# Side-chain changes in a minibinder against a Leifsonia protein

The target is the siderophore-interacting protein C-terminal domain-containing protein from Leifsonia.

Target sequence: MPAHFLLVGDETDLPVLQPLVSRLPVDAYGQIYLEVRDGMDAMIWPVPPGIQVTWLVRGDRHAARGDLAMRAVAAWIDEWMPEAMGEEQAPFVMWLGCRGNTRADAVFGDLGARIESRRAHPGAA

Starting binder: MSKYLSDKELDEYMKKFLKILKKIIDDEEDFKIVEKEVKRQFKESRKRSPGNLTNNERFFLMLYYFFESKQ

Here is the predicted structure of the unmutated complex.
Amino acid sequence: MPAHFLLVGDETDLPVLQPLVSRLPVDAYGQIYLEVRDGMDAMIWPVPPGIQVTWLVRGDRHAARGDLAMRAVAAWIDEWMPEAMGEEQAPFVMWLGCRGNTRADAVFGDLGARIESRRAHPGAA
Amino acid sequence: MSKYLSDKELDEYMKKFLKILKKIIDDEEDFKIVEKEVKRQFKESRKRSPGNLTNNERFFLMLYYFFESKQ
Repeated sequence: MPAHFLLVGDETDLPVLQPLVSRLPVDAYGQIYLEVRDGMDAMIWPVPPGIQVTWLVRGDRHAARGDLAMRAVAAWIDEWMPEAMGEEQAPFVMWLGCRGNTRADAVFGDLGARIESRRAHPGAA
Repeated sequence: MSKYLSDKELDEYMKKFLKILKKIIDDEEDFKIVEKEVKRQFKESRKRSPGNLTNNERFFLMLYYFFESKQ
């Protein structure tokens, strides 16, 4: 069962993500959400055809760094994490960045806990 | 009966991640950037939740298994 990538970051994550993403195998599948300030979305990241890169441009002074990425992850959860999934789930491979945004940290931590609880044995503390 | 990751097990996972990453990332500058972040993540995990992997540590483990399965 192929892994499902979710890579989420802002401009502070780009130096770590670019070397990893540029070396993904050709059959990698998933979504990458990159939140950047205006003027940084001109970068082209070569990715395998199964990877969708969505640039989230933070040009609005009302959006704190990480807020757009957090909203994208929330929508992603609604689409890809059905609560009633059965016995078998594709493994998720996730980078959840945007450090310094406490709302993003909370949403990303909750996602990680949901994945852990769905894959952990009953009674895992 | 319950099992959780010890500090030793976390160190072993980190070393396993770095070994694979060094093979995948053949540019020394790129590898050093990623290596520094991997080490920082594992150090932070020990401070906050000893014995548990963070999401980014799981990312590195799953990336290891993904690339291993494609070799």

All structures and binding effects described here are predicted by computation, and none has been measured.

## I25L and I33L

Q: What happens when the binder's I25, in a loop, and I33, in helix 2, both become leucine?

A: The mutant is predicted to bind worse than the starting design, which remains the incumbent, the best design so far. I25 rests against the target's R23 and I33 against its P15, while the mutant cannot be placed reliably. Leucine is similarly hydrophobic but branches differently, so shape may matter at one or both sites.

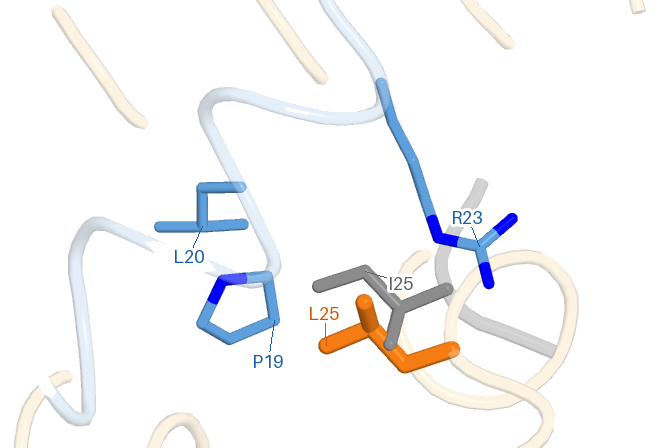
I25L near target residues P19, L20 and R23, with the old side chain gray, the new one orange and the target's residues blue. Each close-up shows one of several predicted models, with close polar atoms joined by dashes; a bond that most other predictions lack is treated as absent in the text.

## D26W and N56S

Q: How does the binder fare with D26W in a loop and N56S in helix 3?

A: The pair is computed to be unfavorable. D26 forms a salt bridge with the target's R23, while N56 touches the target's W95 and hydrogen-bonds to its L96 backbone. The mutant's pose is uncertain, but tryptophan lacks the charge for that bridge, and serine may be too short for the hydrogen bond.

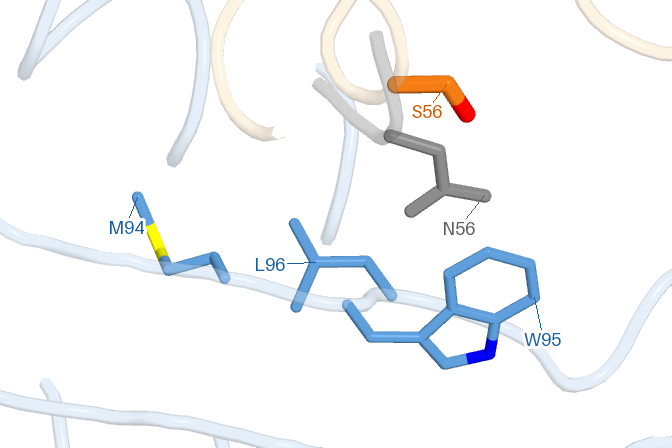
N56S, overlaid on the incumbent's pose, with target residues M94, W95 and L96.

## N56V and K70N

Q: What do N56V and K70N do in the binder's helix 3?

A: They are predicted to weaken binding. No dependable pose emerges, but valine's side chain cannot hydrogen-bond to the target's L96, and asparagine cannot keep K70's salt bridge with the target's D27. Either loss could contribute.

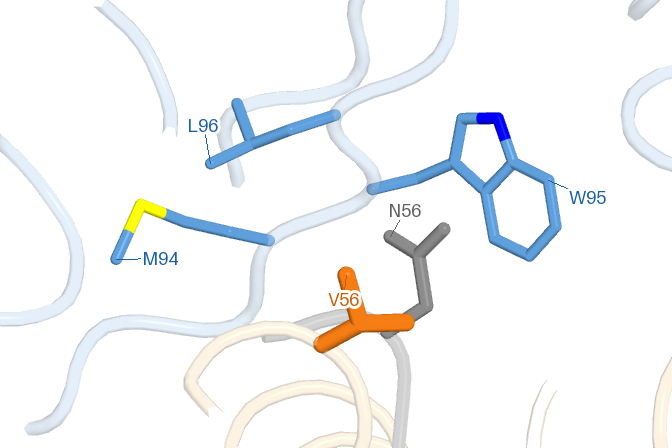
N56V, overlaid on the incumbent's pose, beside target residues M94, W95 and L96.

## D26N and E37N

Q: What if two binder acids, loop residue D26 and helix 2 residue E37, become asparagine?

A: This mutant is predicted to bind worse. Its placement is unclear, although neutralizing D26 rules out the salt bridge to the target's R23. E37 lies along the target's V16 and W95, which a shorter side chain may struggle to reach.

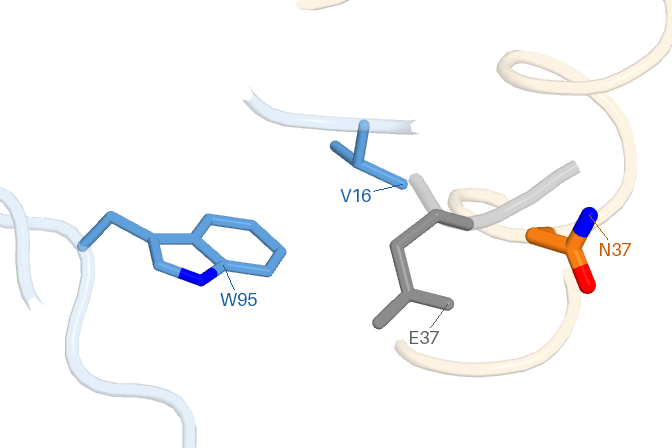
E37N, overlaid on the incumbent's pose, with target residues V16 and W95.

## N52P

Q: How does N52P, in a binder loop, compare?

A: It is predicted to strengthen binding and becomes the incumbent. Neither residue touches the target steadily here, though the binder's L63 gains contact with the target's L20. Proline restricts the backbone, so it may help by steadying the loop leading into helix 3.

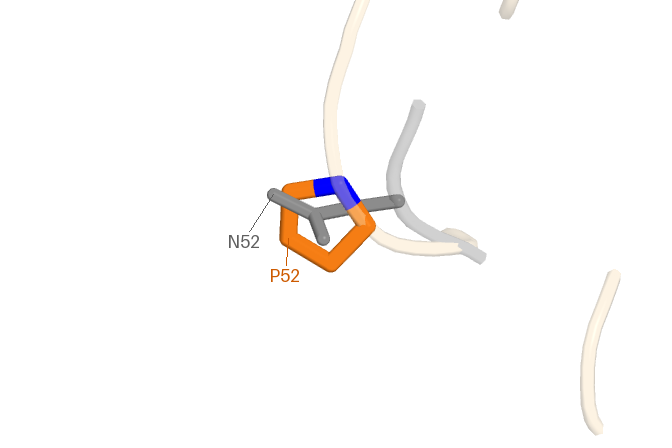
N52P, with no target residue close enough to be drawn.

## D30L and E37Q

Q: What follows from D30L and E37Q in the binder's helix 2?

A: The mutant is predicted to bind far worse. D30 touches the target's P19 and pairs with its R23, E37 meets its V16 and W95, and the new contacts cannot be assigned. Glutamine keeps glutamate's length, so lost negative charge at either site is a plausible cause.

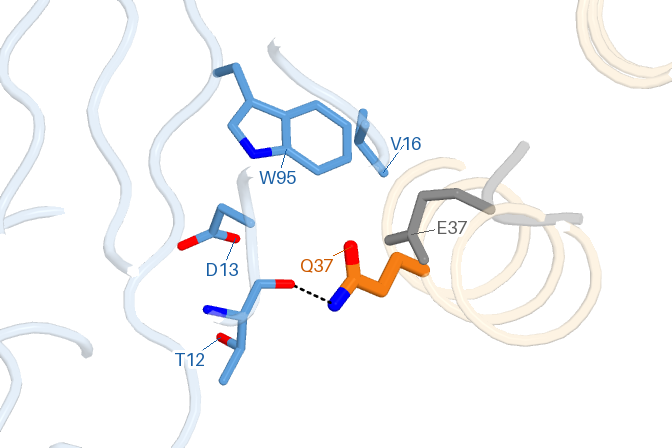
E37Q with target residues T12, D13, V16 and W95.

## F59M

Q: What is the effect of F59M in the binder's helix 3?

A: This change alone is computed to be strongly unfavorable. F59 sits among the target's L7, L20, V93, M94 and W95, and the mutant has no trustworthy pose. Flexible methionine probably fills this hydrophobic patch less well than a flat, rigid ring.

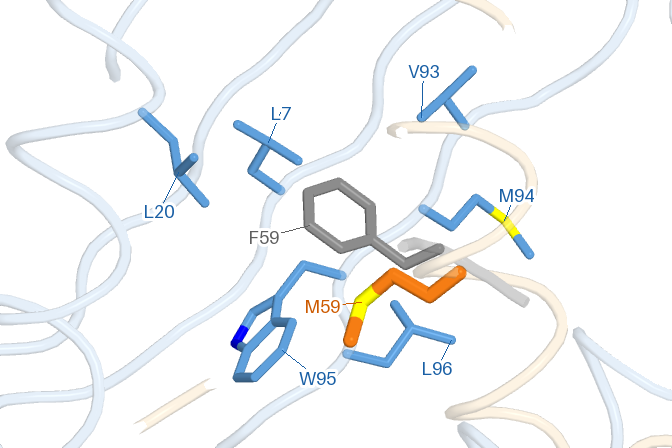
F59M, overlaid on the incumbent's pose, among target residues L7, L20, V93, M94 and W95.

## S2G and F59V

Q: And F59V, together with S2G near the binder's N terminus?

A: These are predicted to weaken binding greatly. The resulting complex is uncertain, but S2 has no steady contact to lose, whereas valine is much smaller than the ring it replaces. Given F59M, suspicion falls mainly on position 59.

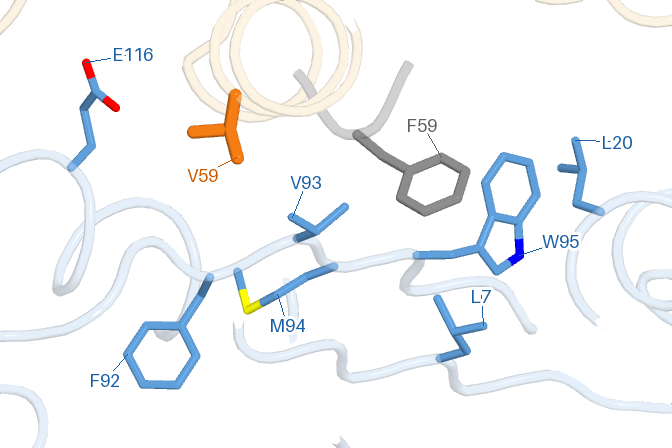
F59V, overlaid on the incumbent's pose, with target residues including L7, L20, V93 and W95.

## F66L

Q: How does F66L in the binder's helix 3 turn out?

A: It is predicted to bind better and is carried forward. F66 touches the target's A3, F5, P25 and A28, of which leucine keeps F5 and P25. Salt bridges to the target's R23 and D27 also disappear, as does the contact between binder F67 and target P25. These losses do not explain the gain.

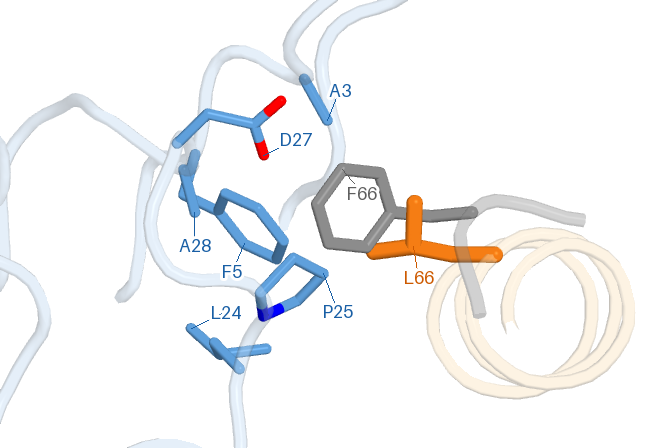
F66L with target residues A3, F5, L24, P25, D27 and A28.

## E44Q and K70R

Q: What comes of the binder changes E44Q, in helix 2, and K70R, in helix 3?

A: Predicted binding is about the same, so the incumbent stays. Position 44 makes no steady contact either way. Arginine keeps lysine's contact with the target's P25 and adds a salt bridge to its D27, but such bridges often yield little when water competes for the charges.

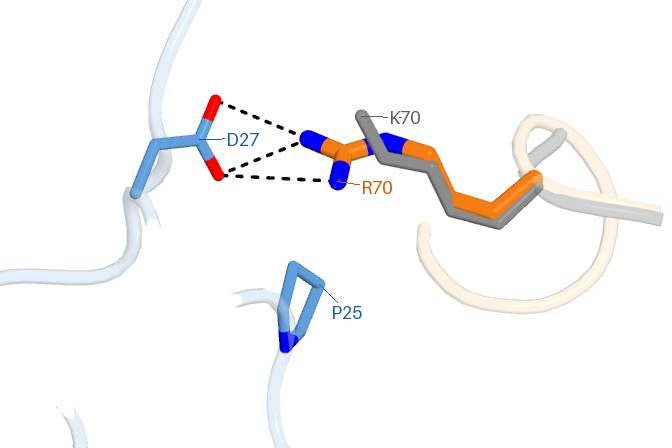
K70R beside target residues P25 and D27.

## F17I and F67Y

Q: How does the binder respond to F17I in helix 1 and F67Y in helix 3?

A: The pair is computed to be favorable, and both changes are kept. F67 touches the target's L24, whereas tyrosine meets its P25 and hydrogen-bonds to its R23 backbone. The binder's D30 also regains its salt bridge, while some packing elsewhere is lost. The new hydroxyl is a plausible explanation, although I17, without steady target contact, could act through the fold.

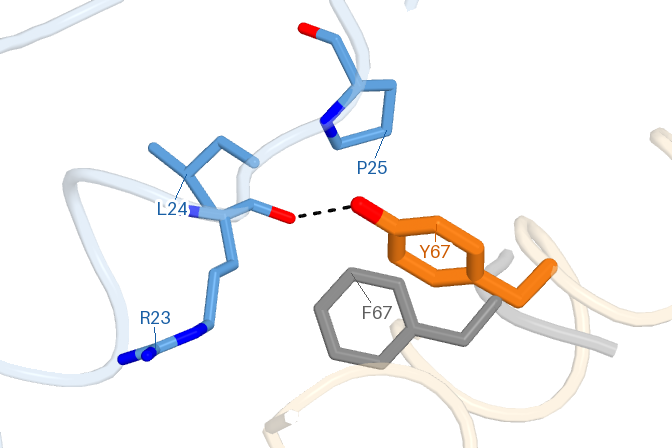
F67Y with target residues R23, L24 and P25.

## I33T

Q: What does I33T do in the binder's helix 2?

A: It leaves predicted binding essentially unchanged and is not adopted. Threonine touches the target's P15 just as isoleucine does, suggesting that a smaller, more polar side chain with the same branching suffices.

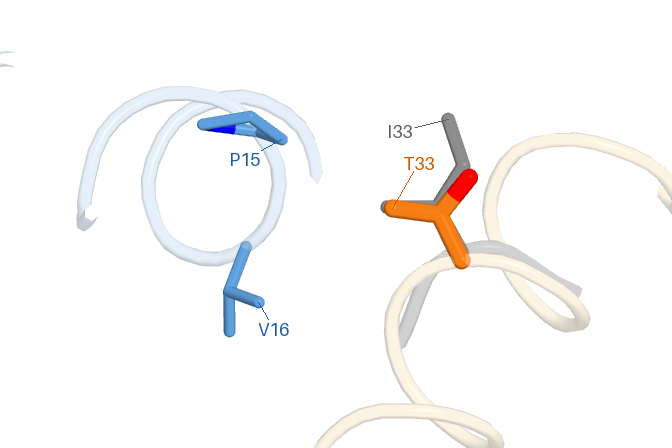
I33T beside target residues P15 and V16.

## N56D and Y65L

Q: What happens with N56D and Y65L in the binder's helix 3?

A: The mutant is predicted to bind far worse. Its pose is unresolved, but aspartate lacks the amide with which N56 presumably donates a hydrogen bond to the target's L96 backbone. That reading also fits the serine and valine mutants. Y65 has no steady target contact, yet its replacement could matter too.

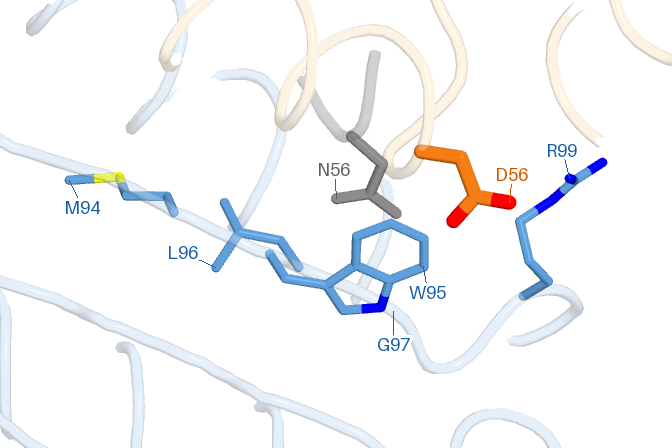
N56D with target residues M94, W95, L96, G97 and R99.

## I25M and V34K

Q: Where do I25M, in a loop, and V34K, in helix 2, leave the binder?

A: Together they are computed to be highly unfavorable. I25 leans on the target's R23, and V34 nestles against its V16, P19 and L20. With no reliable model of the new contacts, one likely cost is pushing lysine's charge into that nonpolar surface.

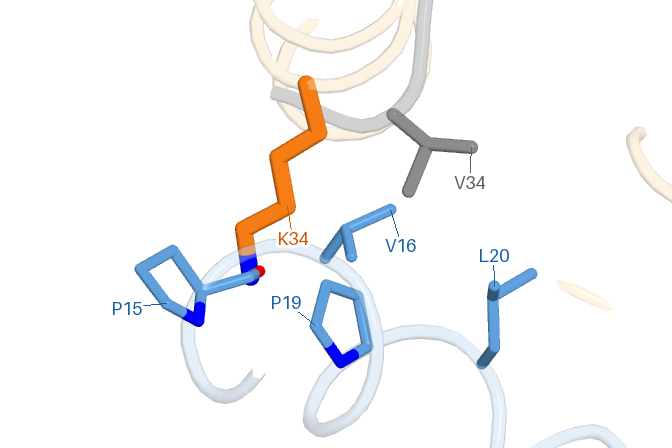
V34K, overlaid on the incumbent's pose, with target residues P15, V16, P19 and L20.

## S2Q and L63V

Q: What about S2Q near the binder's N terminus and L63V in helix 3?

A: They are predicted to weaken binding sharply. Position 2 loses a glancing contact with the target's E116, and valine no longer reaches the target's F5 as leucine does. Other contacts shift, and the salt bridge to the target's R23 breaks. Shortening residue 63 seems the likelier cause, though it is not tested alone.

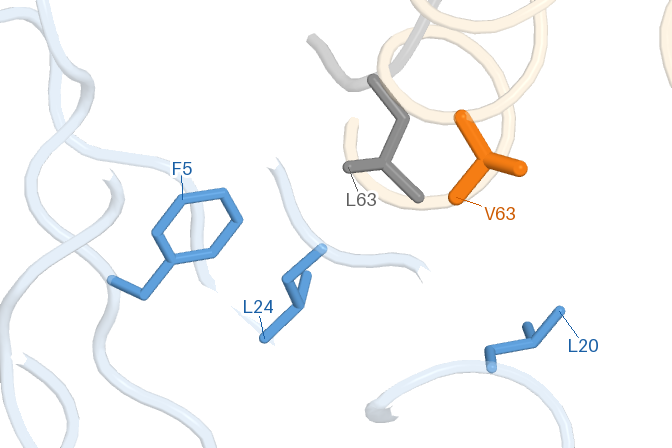
L63V with target residues F5, L20 and L24.

## K39R and F60L

Q: How do K39R in the binder's helix 2 and F60L in helix 3 fare?

A: The mutant is predicted to bind better and becomes the incumbent. F60 touches the target's W95, while leucine reaches its L20 as well, perhaps fitting between them more comfortably. Position 39 has no steady contact before or after, but contacts come and go elsewhere, so the credit stays with the pair.

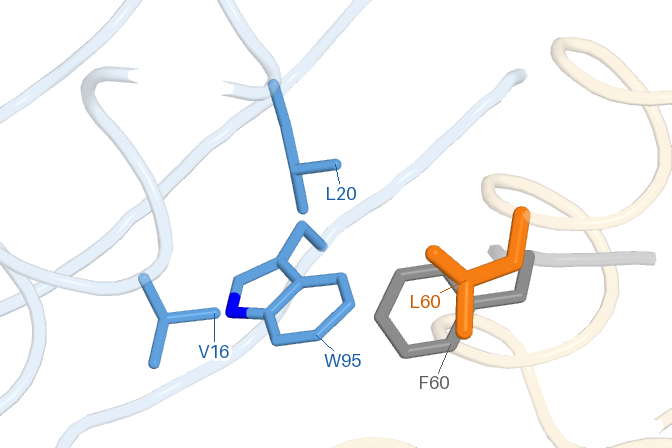
F60L with target residues V16, L20 and W95.

## N55P and L66Y

Q: What results from N55P and L66Y in the binder's helix 3?

A: They are predicted to strengthen binding, and both are kept. Position 55 trades the target's M94 for its L96, tyrosine retains leucine's contact with its P25, and the binder's I25 and M62 gain contact with target R23 and V93, respectively. Proline often suits the start of a helix and may stabilize this one, but its share is unknown.

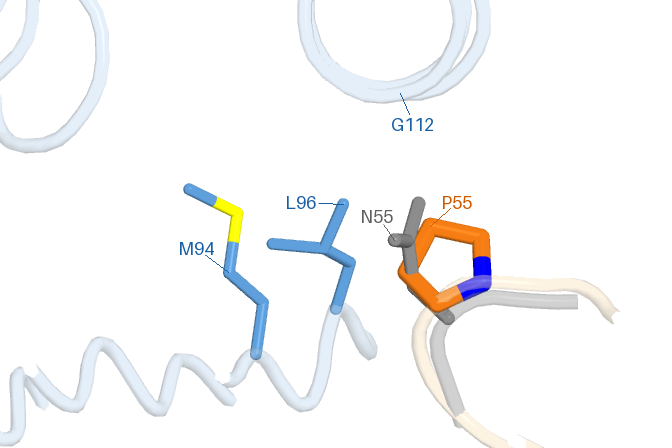
N55P with target residues M94, L96 and G112.

## The final design

The overall best carries F17I, K39R, N52P, N55P, F60L, F66Y (by way of leucine) and F67Y, and is predicted to bind far better than the start.

Final binder: MSKYLSDKELDEYMKKILKILKKIIDDEEDFKIVEKEVRRQFKESRKRSPGPLTPNERFLLMLYYYYESKQ

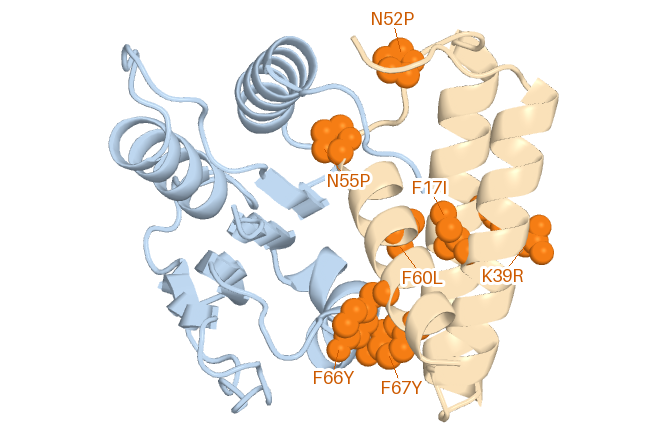
The final complex, with the target pale blue, the binder pale orange and side chains that differ from the start as orange spheres.

## What this target wants from a binder

The predictions favor a hydrophobic center built on the binder's F59, whose ring finally lies among the target's F5, L7, L20, L24, V93 and W95. Around it, they favor leucine at binder positions 60 and 63 and a nonpolar side chain at 34. Position 66 accommodates leucine or tyrosine against the target's P25.

They also favor hydrogen bonds to the target's backbone, from binder N56 to target L96 and binder Y67 to target R23, along with binder E37 beside target W95 and prolines at 52 and 55. Many of these preferences are inferred from paired changes.

In the binder, the predictions argue against methionine or valine at 59, lysine at 34, shortening L63, replacing N56, and removing the acids at 26, 30 and 37 in the pairs tried. An added salt bridge from position 70 brings no evident computed benefit.